Student: The target is the molybdopterin synthase sulfur carrier subunit from Planctomycetota.
Target sequence: MKVRVLFFASVADAAGTRSLDAELGNRATVADLRRKLEKDRPRLAGRLGKCAAAVNTVVVSPARALADGDEVAFLPPVSGGAE
Starting minibinder sequence: MSEEKYAEEIVDVVADIVELARETGDAERGRRLFRAFAEAFYEYARKNGIDVEVLEWIFRKLERKFEEVLKIIEERRNR

Structure prediction before any mutation:
């Protein structure tokens, strides 16, 4: 399946983009997406777990299953400066 | 980390949410994302012992400006 991912502020800086499309296995969750993104983009490591995740603008738990065409926004409460 | 650094991050996130709402013409989506962000940030601040009173003042000011922009977007979409 394919989902659109949105990044904001310092998380977008670490990602190198404000948005991207991610391909996931069937029945992947928000947690699975986070792990894939952190693996693919090392500057995100340790950052996405601190973000709230909103699927189609609704805040969800990391266990939320994703569907093809979903939009996942990672909303950072934490600066990406010094860890 | 100084309160100034958190204020900068808050402003940057809100600005990005506004830009997303402008790009899509969807003010309600912007409003939902703003609320989600505010709730998440207050929880983070509480857990980390950050003084939320200054941050609350910042969020209140940004909320007023944010709603002004969203009303403009809604008017353009509803015409």
């Amino acid at each position: 399946m394919k989902v659109r991912v949105l990044f904001f502020a310092s998380v977008a800086d670490a990602a190198g983009t404000r948005s991207l499309d991610a391909e996931l296995g069937n029945r992947a969750t928000v947690a699975d997406l986070r792990r894939k993104l952190e693996k693919d983009r090392p500057r995100l490591a340790g950052r996405l777990g601190k973000c709230a995740a909103a699927v189609n603008t609704v805040v969800v738990s990391p266990a939320r299953a994703l569907a093809d065409g979903d939009e996942v926004a990672f909303l950072p409460p934490v600066s990406g400066g010094a860890e | 980390m100084s309160e100034e650094k958190y204020a900068e991050e808050i402003v940057d996130v809100v600005a990005d949410i506004v830009e997303l709402a402008r790009e899509t013409g969807d003010a309600e989506r912007g409003r939902r994302l703003f609320r989600a962000f505010a709730e998440a940030f207050y929880e983070y601040a509480r857990k980390n012992g950050i003084d939320v009173e200054v941050l609350e003042w910042i969020f209140r000011k940004l909320e007023r400006k944010f709603e002004e922009v969203l009303k403009i977007i809604e008017e353009r979409r509803n015409r």
All structures and binding effects discussed here are computed, not measured, so experiments might show something different. The first variant carries E23Y on helix 1 of the binder, with R29Y and A36F on helix 2. How does it compare with the starting design, our first parent sequence?

Tutor: It is predicted to destabilize the complex, plainly. In the parent sequence, E23 forms a salt bridge with the target's R18, R29 forms one with the target's E71, and A36 lightly touches V59 and L75. The model gives no reliable placement for the variant, so its new contacts can't be read. A likely reason is that tyrosine carries no charge to replace either salt bridge. The parent sequence stays as it was.

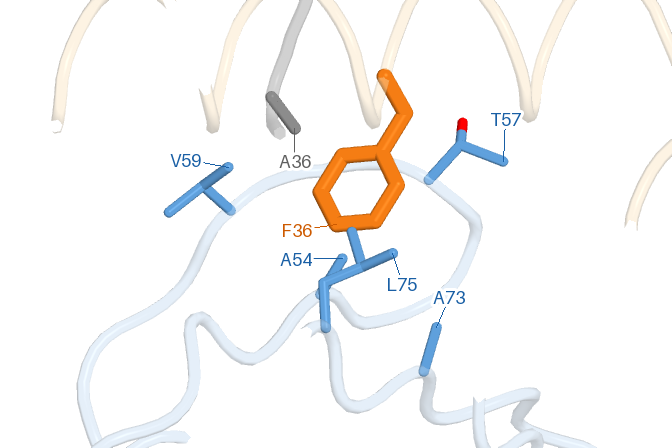
Close-up of A36F, with target residues A54, T57, V59, A73 and L75. The close-ups each come from a single predicted structure, whose polar contacts are dashed; some don't hold up in repeat predictions, and the text doesn't count them.

Student: The next variant has K5T and L20R on helix 1 and F41R on helix 2. What happens?

Tutor: Stability is predicted to be about the same, so the parent sequence is kept. K5 only grazed the target's S79, and T5 has no steady contact. L20 lightly touched L6 and F8; R20 packs against both and against R18, and its side chain hydrogen-bonds to the backbone of F7 and R18. F41 had no steady target contact, whereas R41 packs on P77 and V78. The new contacts may be offset by the repulsion of two positive charges, R20 and the target's R18.

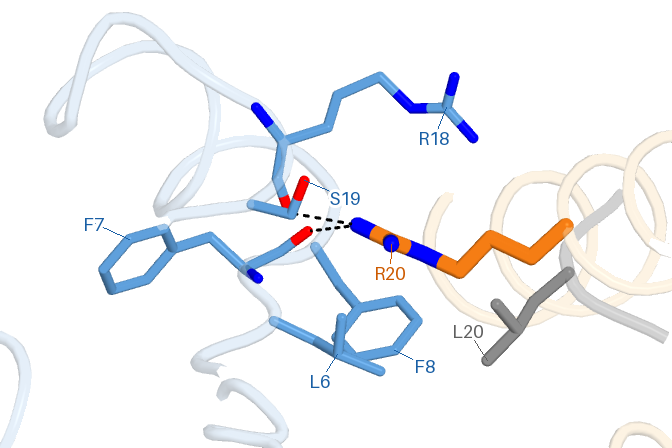
Close-up of L20R, with target residues L6, F7, F8, R18 and S19.

Student: Now K5R and E8R on helix 1, with F41A on helix 2?

Tutor: This variant is predicted to stabilize the complex strongly, and it becomes the new parent sequence. R5 packs on the target's G80 and G81, and A41 packs on V78, while R8 reaches nothing steadily. Elsewhere on the binder, I50 now packs on S79 and L55 on V78. E9, which had hydrogen-bonded to S10, now packs on V78 and G80 and bonds to the backbone of S79, G80 and G81. Perhaps the small alanine lets the binder sit closer to the target's tail, but the three substitutions came together and none can take the credit.

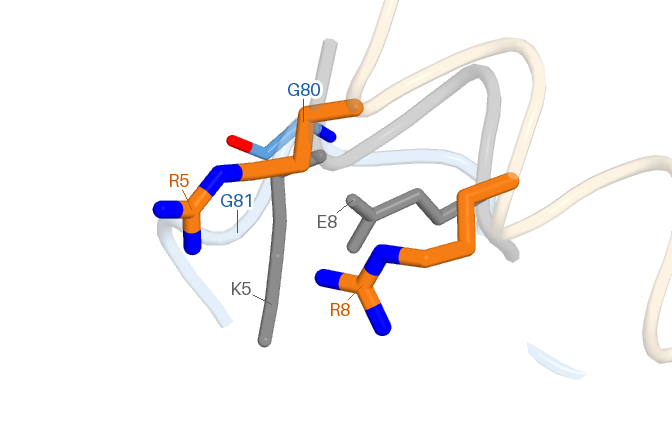
Close-up of K5R and E8R, with the old binder laid onto the new pose and target residues G80 and G81.

Student: On that parent sequence, what do E9D and D16E on helix 1 and R29M on helix 2 do?

Tutor: Together they are predicted to destabilize the complex strongly, so the parent sequence stands. D9 loses every steady contact E9 had with V78, S79, G80 and G81, and R5 lets go of G80. M29 gives up the salt bridge with E71 and just brushes T57. E16, by contrast, keeps D16's packing on F8 and its hydrogen bond to the backbone of A9. Aspartate has the same charge as glutamate but is shorter, so reach probably matters at position 9.

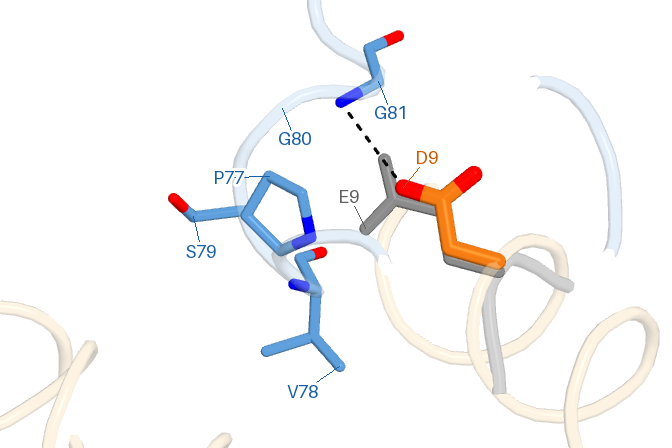
Close-up of E9D, with target residues P77, V78, S79, G80 and G81.

Student: And R5Y on helix 1, A36T on helix 2 and I50T in the loop that follows?

Tutor: That combination is also predicted to destabilize the complex strongly; the parent sequence is unchanged. Y5 leaves G80 and G81 and packs on the target's E83. T36 gains a hydrogen bond to the backbone of T57, but T50 has little left of I50's packing on S79. E9 swaps its backbone bonds at S79, G80 and G81 for one to S10. The shift away from the glycine tail may outweigh the bond gained at T57.

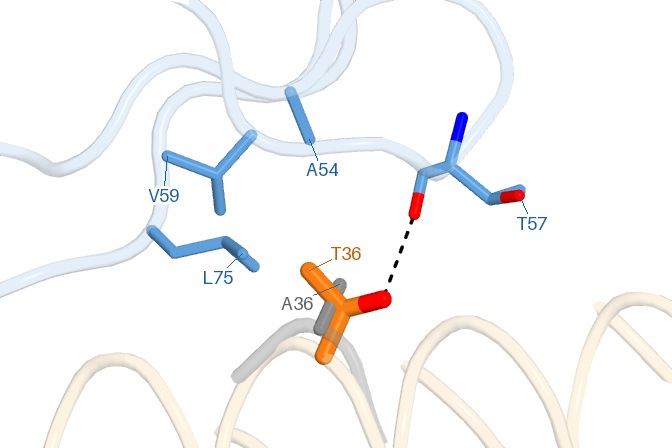
Close-up of A36T, with target residues A54, T57, V59 and L75.

Student: What about R5Q and D12G on helix 1, plus Y44H on helix 2?

Tutor: Here too the complex is predicted to be strongly destabilized, and the parent sequence remains. Q5 loses R5's packing on G80 and G81. G12 touches A9 as lightly as D12 did, and H44 still packs on P77, V78 and S79, as Y44 does. E9, though not substituted, loses its packing on V78 and its bonds to the backbone of S79 and G80. Glycine makes helices more flexible, which could contribute, but the variant doesn't separate the three effects.

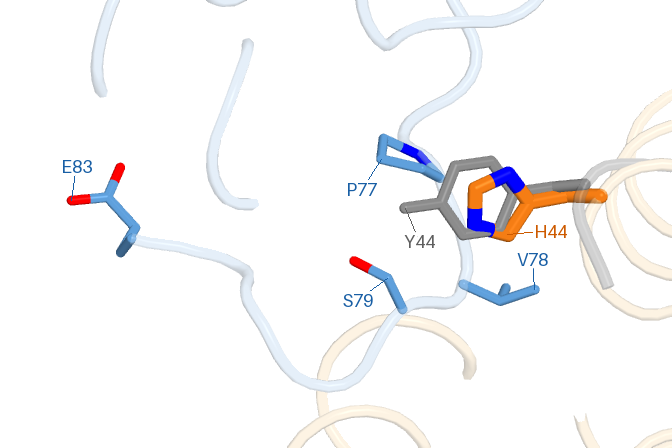
Close-up of Y44H, with target residues P77, V78, S79 and E83.

Student: Next come S2N near the start of the chain, E9Q on helix 1 and R29H on helix 2.

Tutor: This one is predicted to stabilize the complex, plainly, and becomes the parent sequence. Q9 keeps the packing on V78 and G80 and the bonds to the backbone of S79 and G80, losing only the one to G81. H29 replaces the salt bridge to E71 with a hydrogen bond and packing on the same residue. N2, like S2, has no steady target contact. Glutamine is about as long as glutamate and still polar, which may be why position 9 tolerates the loss of charge. Which substitution helps is not isolated.

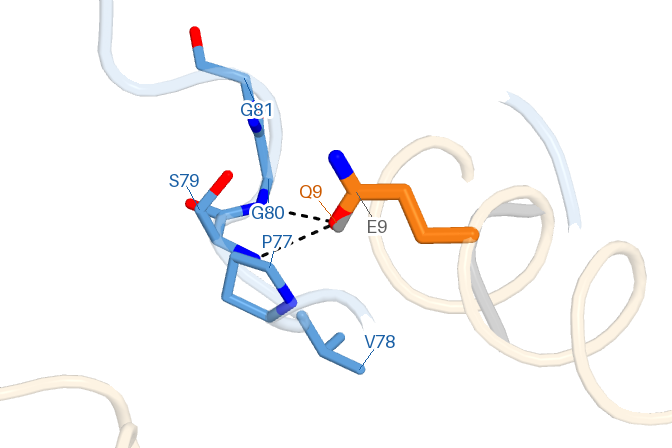
Close-up of E9Q, with target residues P77, V78, S79, G80 and G81.

Student: With those three carried forward, how do N48Q on helix 2, I50V in the loop and R76A on helix 3 fare?

Tutor: They are predicted to destabilize the complex, plainly, so they are not kept. Positions 48 and 76 have no steady target contact before or after. V50 loses I50's packing on S79, and L55 drops its packing on V78. Valine is smaller than isoleucine, and that may be enough to lose the contact.

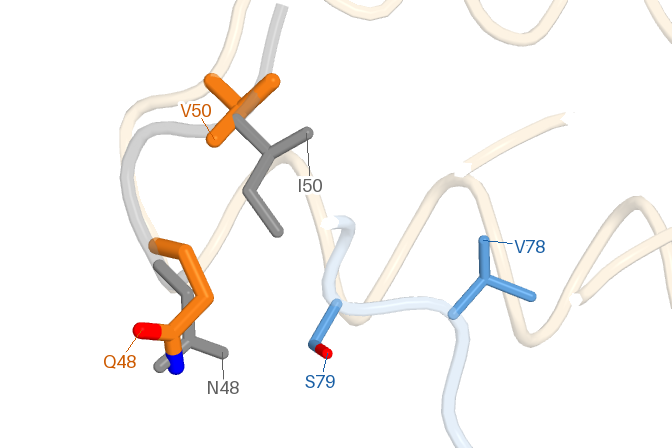
Close-up of I50V and N48Q, with target residues V78 and S79.

Student: And A7M and I17L on helix 1, with N48Q again?

Tutor: The complex is predicted to be strongly destabilized, and the parent sequence stays. L17 packs on the target's F8 just as I17 does, and positions 7 and 48 make no steady target contact. Yet R5 loses G80, Y6 loses V78, and Q9 loses its bond to the backbone of G80. Methionine is much bulkier than alanine and might disturb helix 1, but the contacts don't settle the cause.

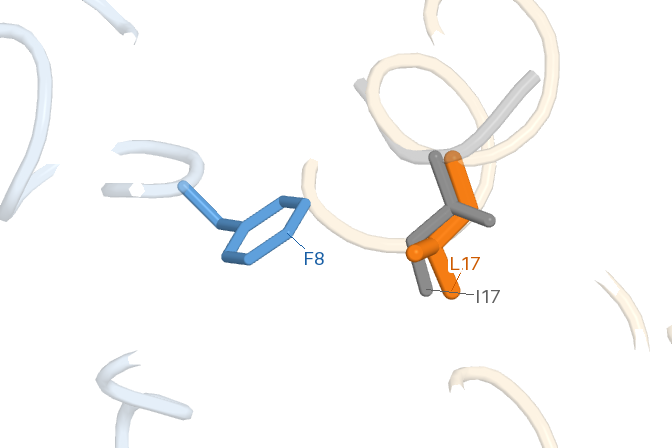
Close-up of I17L, with target residue F8.

Student: What if I17L comes with V54T on helix 3 and R79Q at the chain's end?

Tutor: Again the prediction is strong destabilization, with no change of parent sequence. L17 still packs on F8, and neither position 54 nor 79 contacts the target steadily. The changes lie elsewhere: R5 and Y6 lose their packing on G80, and Q9 trades its bond to the backbone of S79 for one to P77. Why the tail contacts shift is not clear from the contacts.

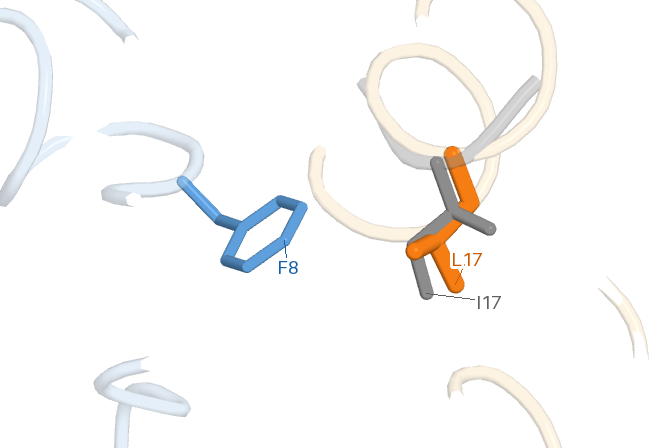
Close-up of I17L, with target residue F8, in the variant that also has V54T and R79Q.

Student: Consider Y44N and N48Q on helix 2 with K65E on helix 3.

Tutor: This variant is predicted to destabilize the complex, plainly, and is set aside. Y44 packs on P77, V78 and S79; N44 has only a hydrogen bond to the backbone of V78. Q9 also loses its bond to the backbone of G80, while positions 48 and 65 stay clear of the target. A small polar side chain probably can't replace the broad aromatic surface of tyrosine.

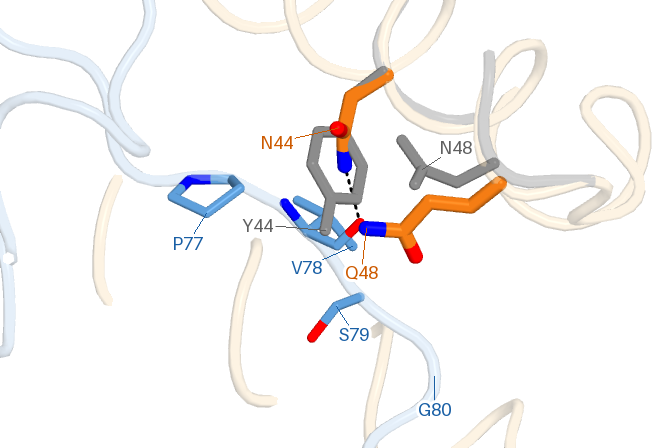
Close-up of Y44N and N48Q, with target residues P77, V78, S79 and G80.

Student: And Y44N with V11S on helix 1 and F59M on helix 3?

Tutor: The complex is predicted to be destabilized strongly, so the parent sequence holds. This time N44 only grazes P77 and V78, and both Q9 and L55 lose their packing on V78. Positions 11 and 59 have no steady target contact in either version. The loss of tyrosine's aromatic surface fits here too, though the other two substitutions may add to the damage.

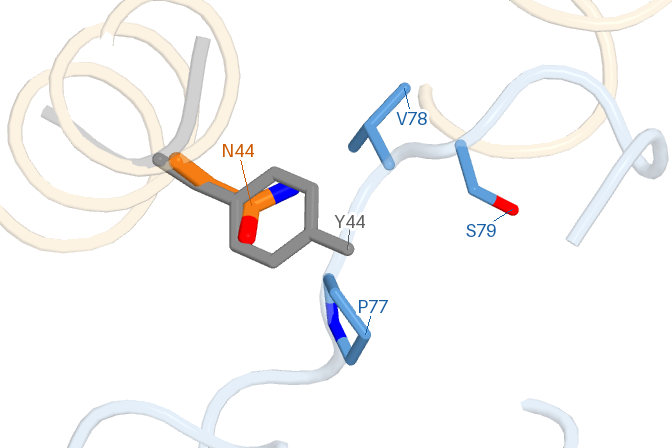
Close-up of Y44N, with target residues P77, V78 and S79.

Student: What do A36N and F37Y on helix 2 do alongside I50L in the loop?

Tutor: They are predicted to destabilize the complex strongly, and none is carried forward. N36 gains packing on V59 and hydrogen bonds to the backbone of T57 and V59. Y37 keeps L75 and bonds to the backbone of P76, but loses V78. L50 gives up S79 for a faint touch on V78. H29 gains packing on T57 and Q9 a bond to the backbone of P77, yet R5 and Y6 lose G80, and Q9 loses its packing on V78. The added polar groups may not repay the lost packing around V78 and G80.

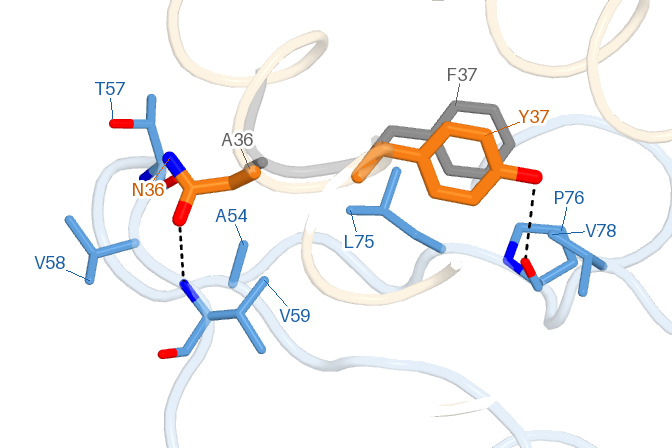
Close-up of F37Y and A36N, with target residues A54, T57, V58, V59, L75, P76 and V78.

Student: Then I17L and E19Q on helix 1, with V54T on helix 3?

Tutor: Strong destabilization is predicted, and the parent sequence is unchanged. L17 keeps F8, Q19 brushes R18 as E19 did, and position 54 stays off the target. R5 loses G80, while Q9 gives up its bonds to the backbone of S79 and G80 for one to P77. The substituted positions keep their own contacts, so these don't explain the result.

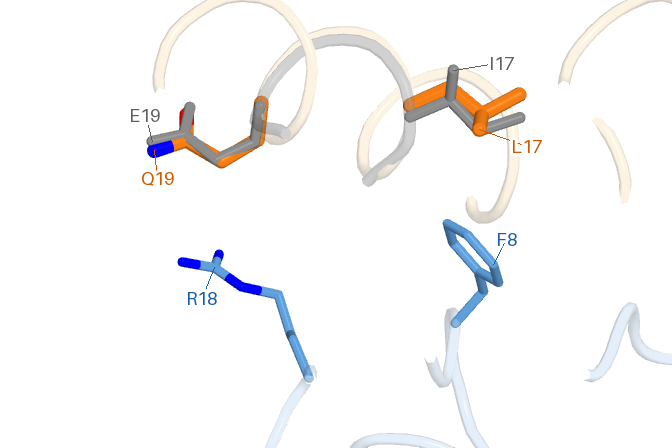
Close-up of I17L and E19Q, with target residues F8 and R18.

Student: How about E39Q on helix 2, I50A in the loop and R77I on helix 3?

Tutor: This variant is predicted to destabilize the complex, plainly, and is not kept. Q39 packs on V59 just as E39 does, and position 77 has no steady target contact. A50 loses S79, and L55 loses V78 with it. Alanine is probably too small to make isoleucine's contact.

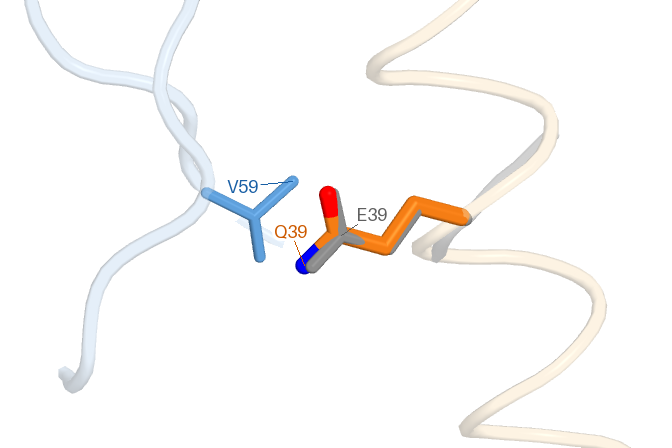
Close-up of E39Q, with target residue V59.

Student: And L20Q and E23D on helix 1 with F37L on helix 2?

Tutor: The complex is predicted to be strongly destabilized; the parent sequence stays. Q20 only brushes L6, where L20 packs. D23 loses the salt bridge with R18, and L37 is left with faint touches on L75 and V78. R5 and Y6 also lose G80, and Q9 loses its packing on V78. Shorter or more polar side chains probably fill these sites less well, but the three losses can't be ranked.

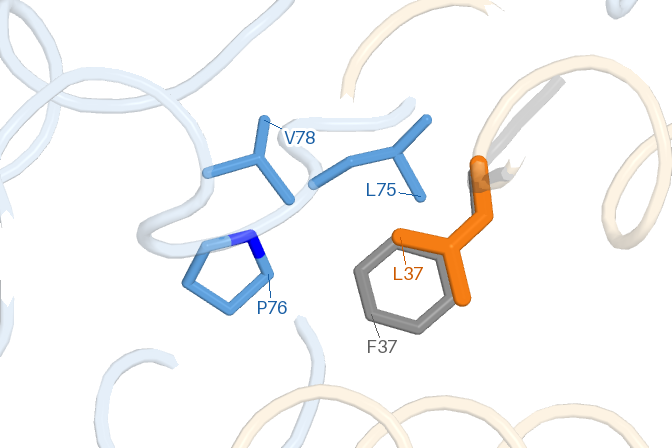
Close-up of F37L, with target residues L75, P76 and V78.

Student: What about Q9K and I10M on helix 1 with Y44R on helix 2?

Tutor: It is predicted to destabilize the complex strongly, so the parent sequence is retained. K9 still packs on V78 but loses G80 and the bonds to the backbone of S79 and G80. M10 packs on V78 as I10 does. R44 keeps P77 and bonds to the backbone of the target's K50, but loses V78 and S79. R5 and Y6 let go of G80, and L55 of V78. Arginine lacks tyrosine's aromatic ring, which may explain the poorer packing at position 44.

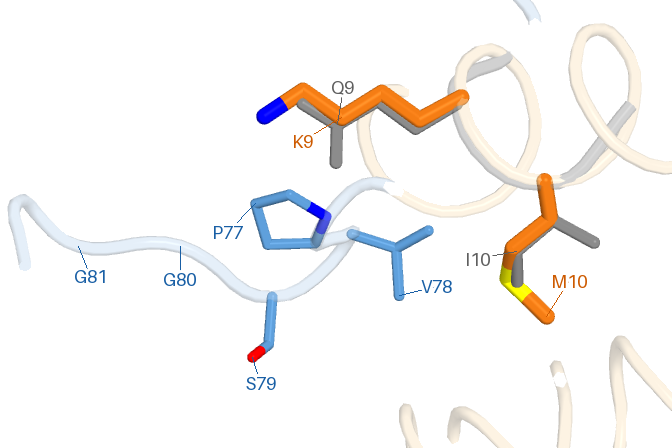
Close-up of Q9K and I10M, with target residues P77, V78, S79, G80 and G81.

Student: And Y6L and D12W on helix 1 with L33E on helix 2?

Tutor: Strong destabilization is predicted, and the parent sequence stands. In it, Y6 packs on V78, S79 and G80, D12 lightly touches A9, and L33 packs on T57. The variant has no dependable modelled pose, so its new contacts are unknown. Putting a charge where L33 makes a nonpolar contact is a plausible problem, though not an isolated one.

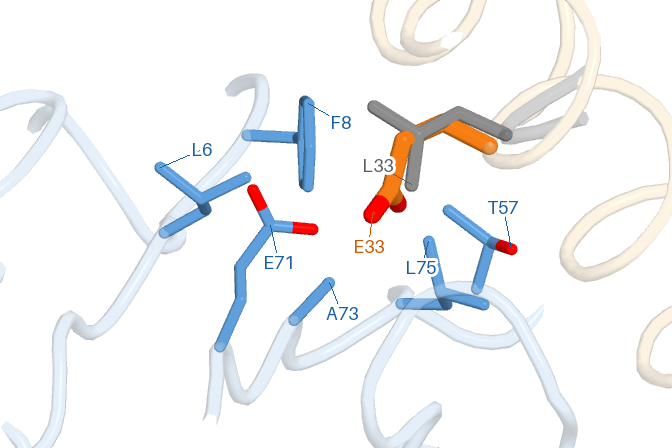
Close-up of L33E, with the variant laid onto the earlier design's pose and target residues L6, F8, T57, E71, A73 and L75.

Student: Which sequence is the overall best, then?

Tutor: It is the parent sequence that carries S2N, K5R, E8R, E9Q, R29H and F41A, predicted to form a much more stable complex than the starting design.
Final sequence: MNEERYARQIVDVVADIVELARETGDAEHGRRLFRAFAEAAYEYARKNGIDVEVLEWIFRKLERKFEEVLKIIEERRNR

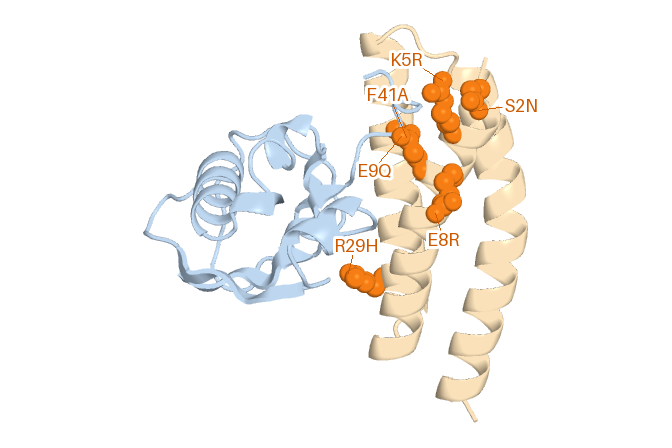
The whole final complex, with the target in pale blue, the binder in pale orange, and the side chains that differ from the start as orange spheres.

Student: What does this target want from a binder?

Tutor: Above all, the predictions favor close packing along the target's tail, from P76 to G81. Y44 supplies an aromatic surface there, and asparagine or arginine in its place loses packing. Y6, I10, A41 and L55 cover V78, with R5 and Y6 on G80. Position 9 wants a long polar side chain that reaches the tail's backbone: glutamate and glutamine do so, while aspartate and lysine lose those bonds. At position 50, isoleucine is favored, since valine, alanine, threonine and leucine all lose its packing on S79.

Beyond the tail, the predictions favor nonpolar side chains: V13 and I17 against F8, L20 against L6, L33 against T57, and F37 against L75 and V78. Charge suits two spots: E23 pairs with R18, and position 29 can meet E71 as either arginine or histidine. D16 adds a bond to the backbone of A9.

What to avoid is trimming or shortening the side chains that touch the tail, or trading packing for a few new hydrogen bonds. Some doubt remains, because every variant combined three substitutions. I17L, for example, keeps its contact with F8 yet appears only in strongly destabilized variants, so its own effect is unknown.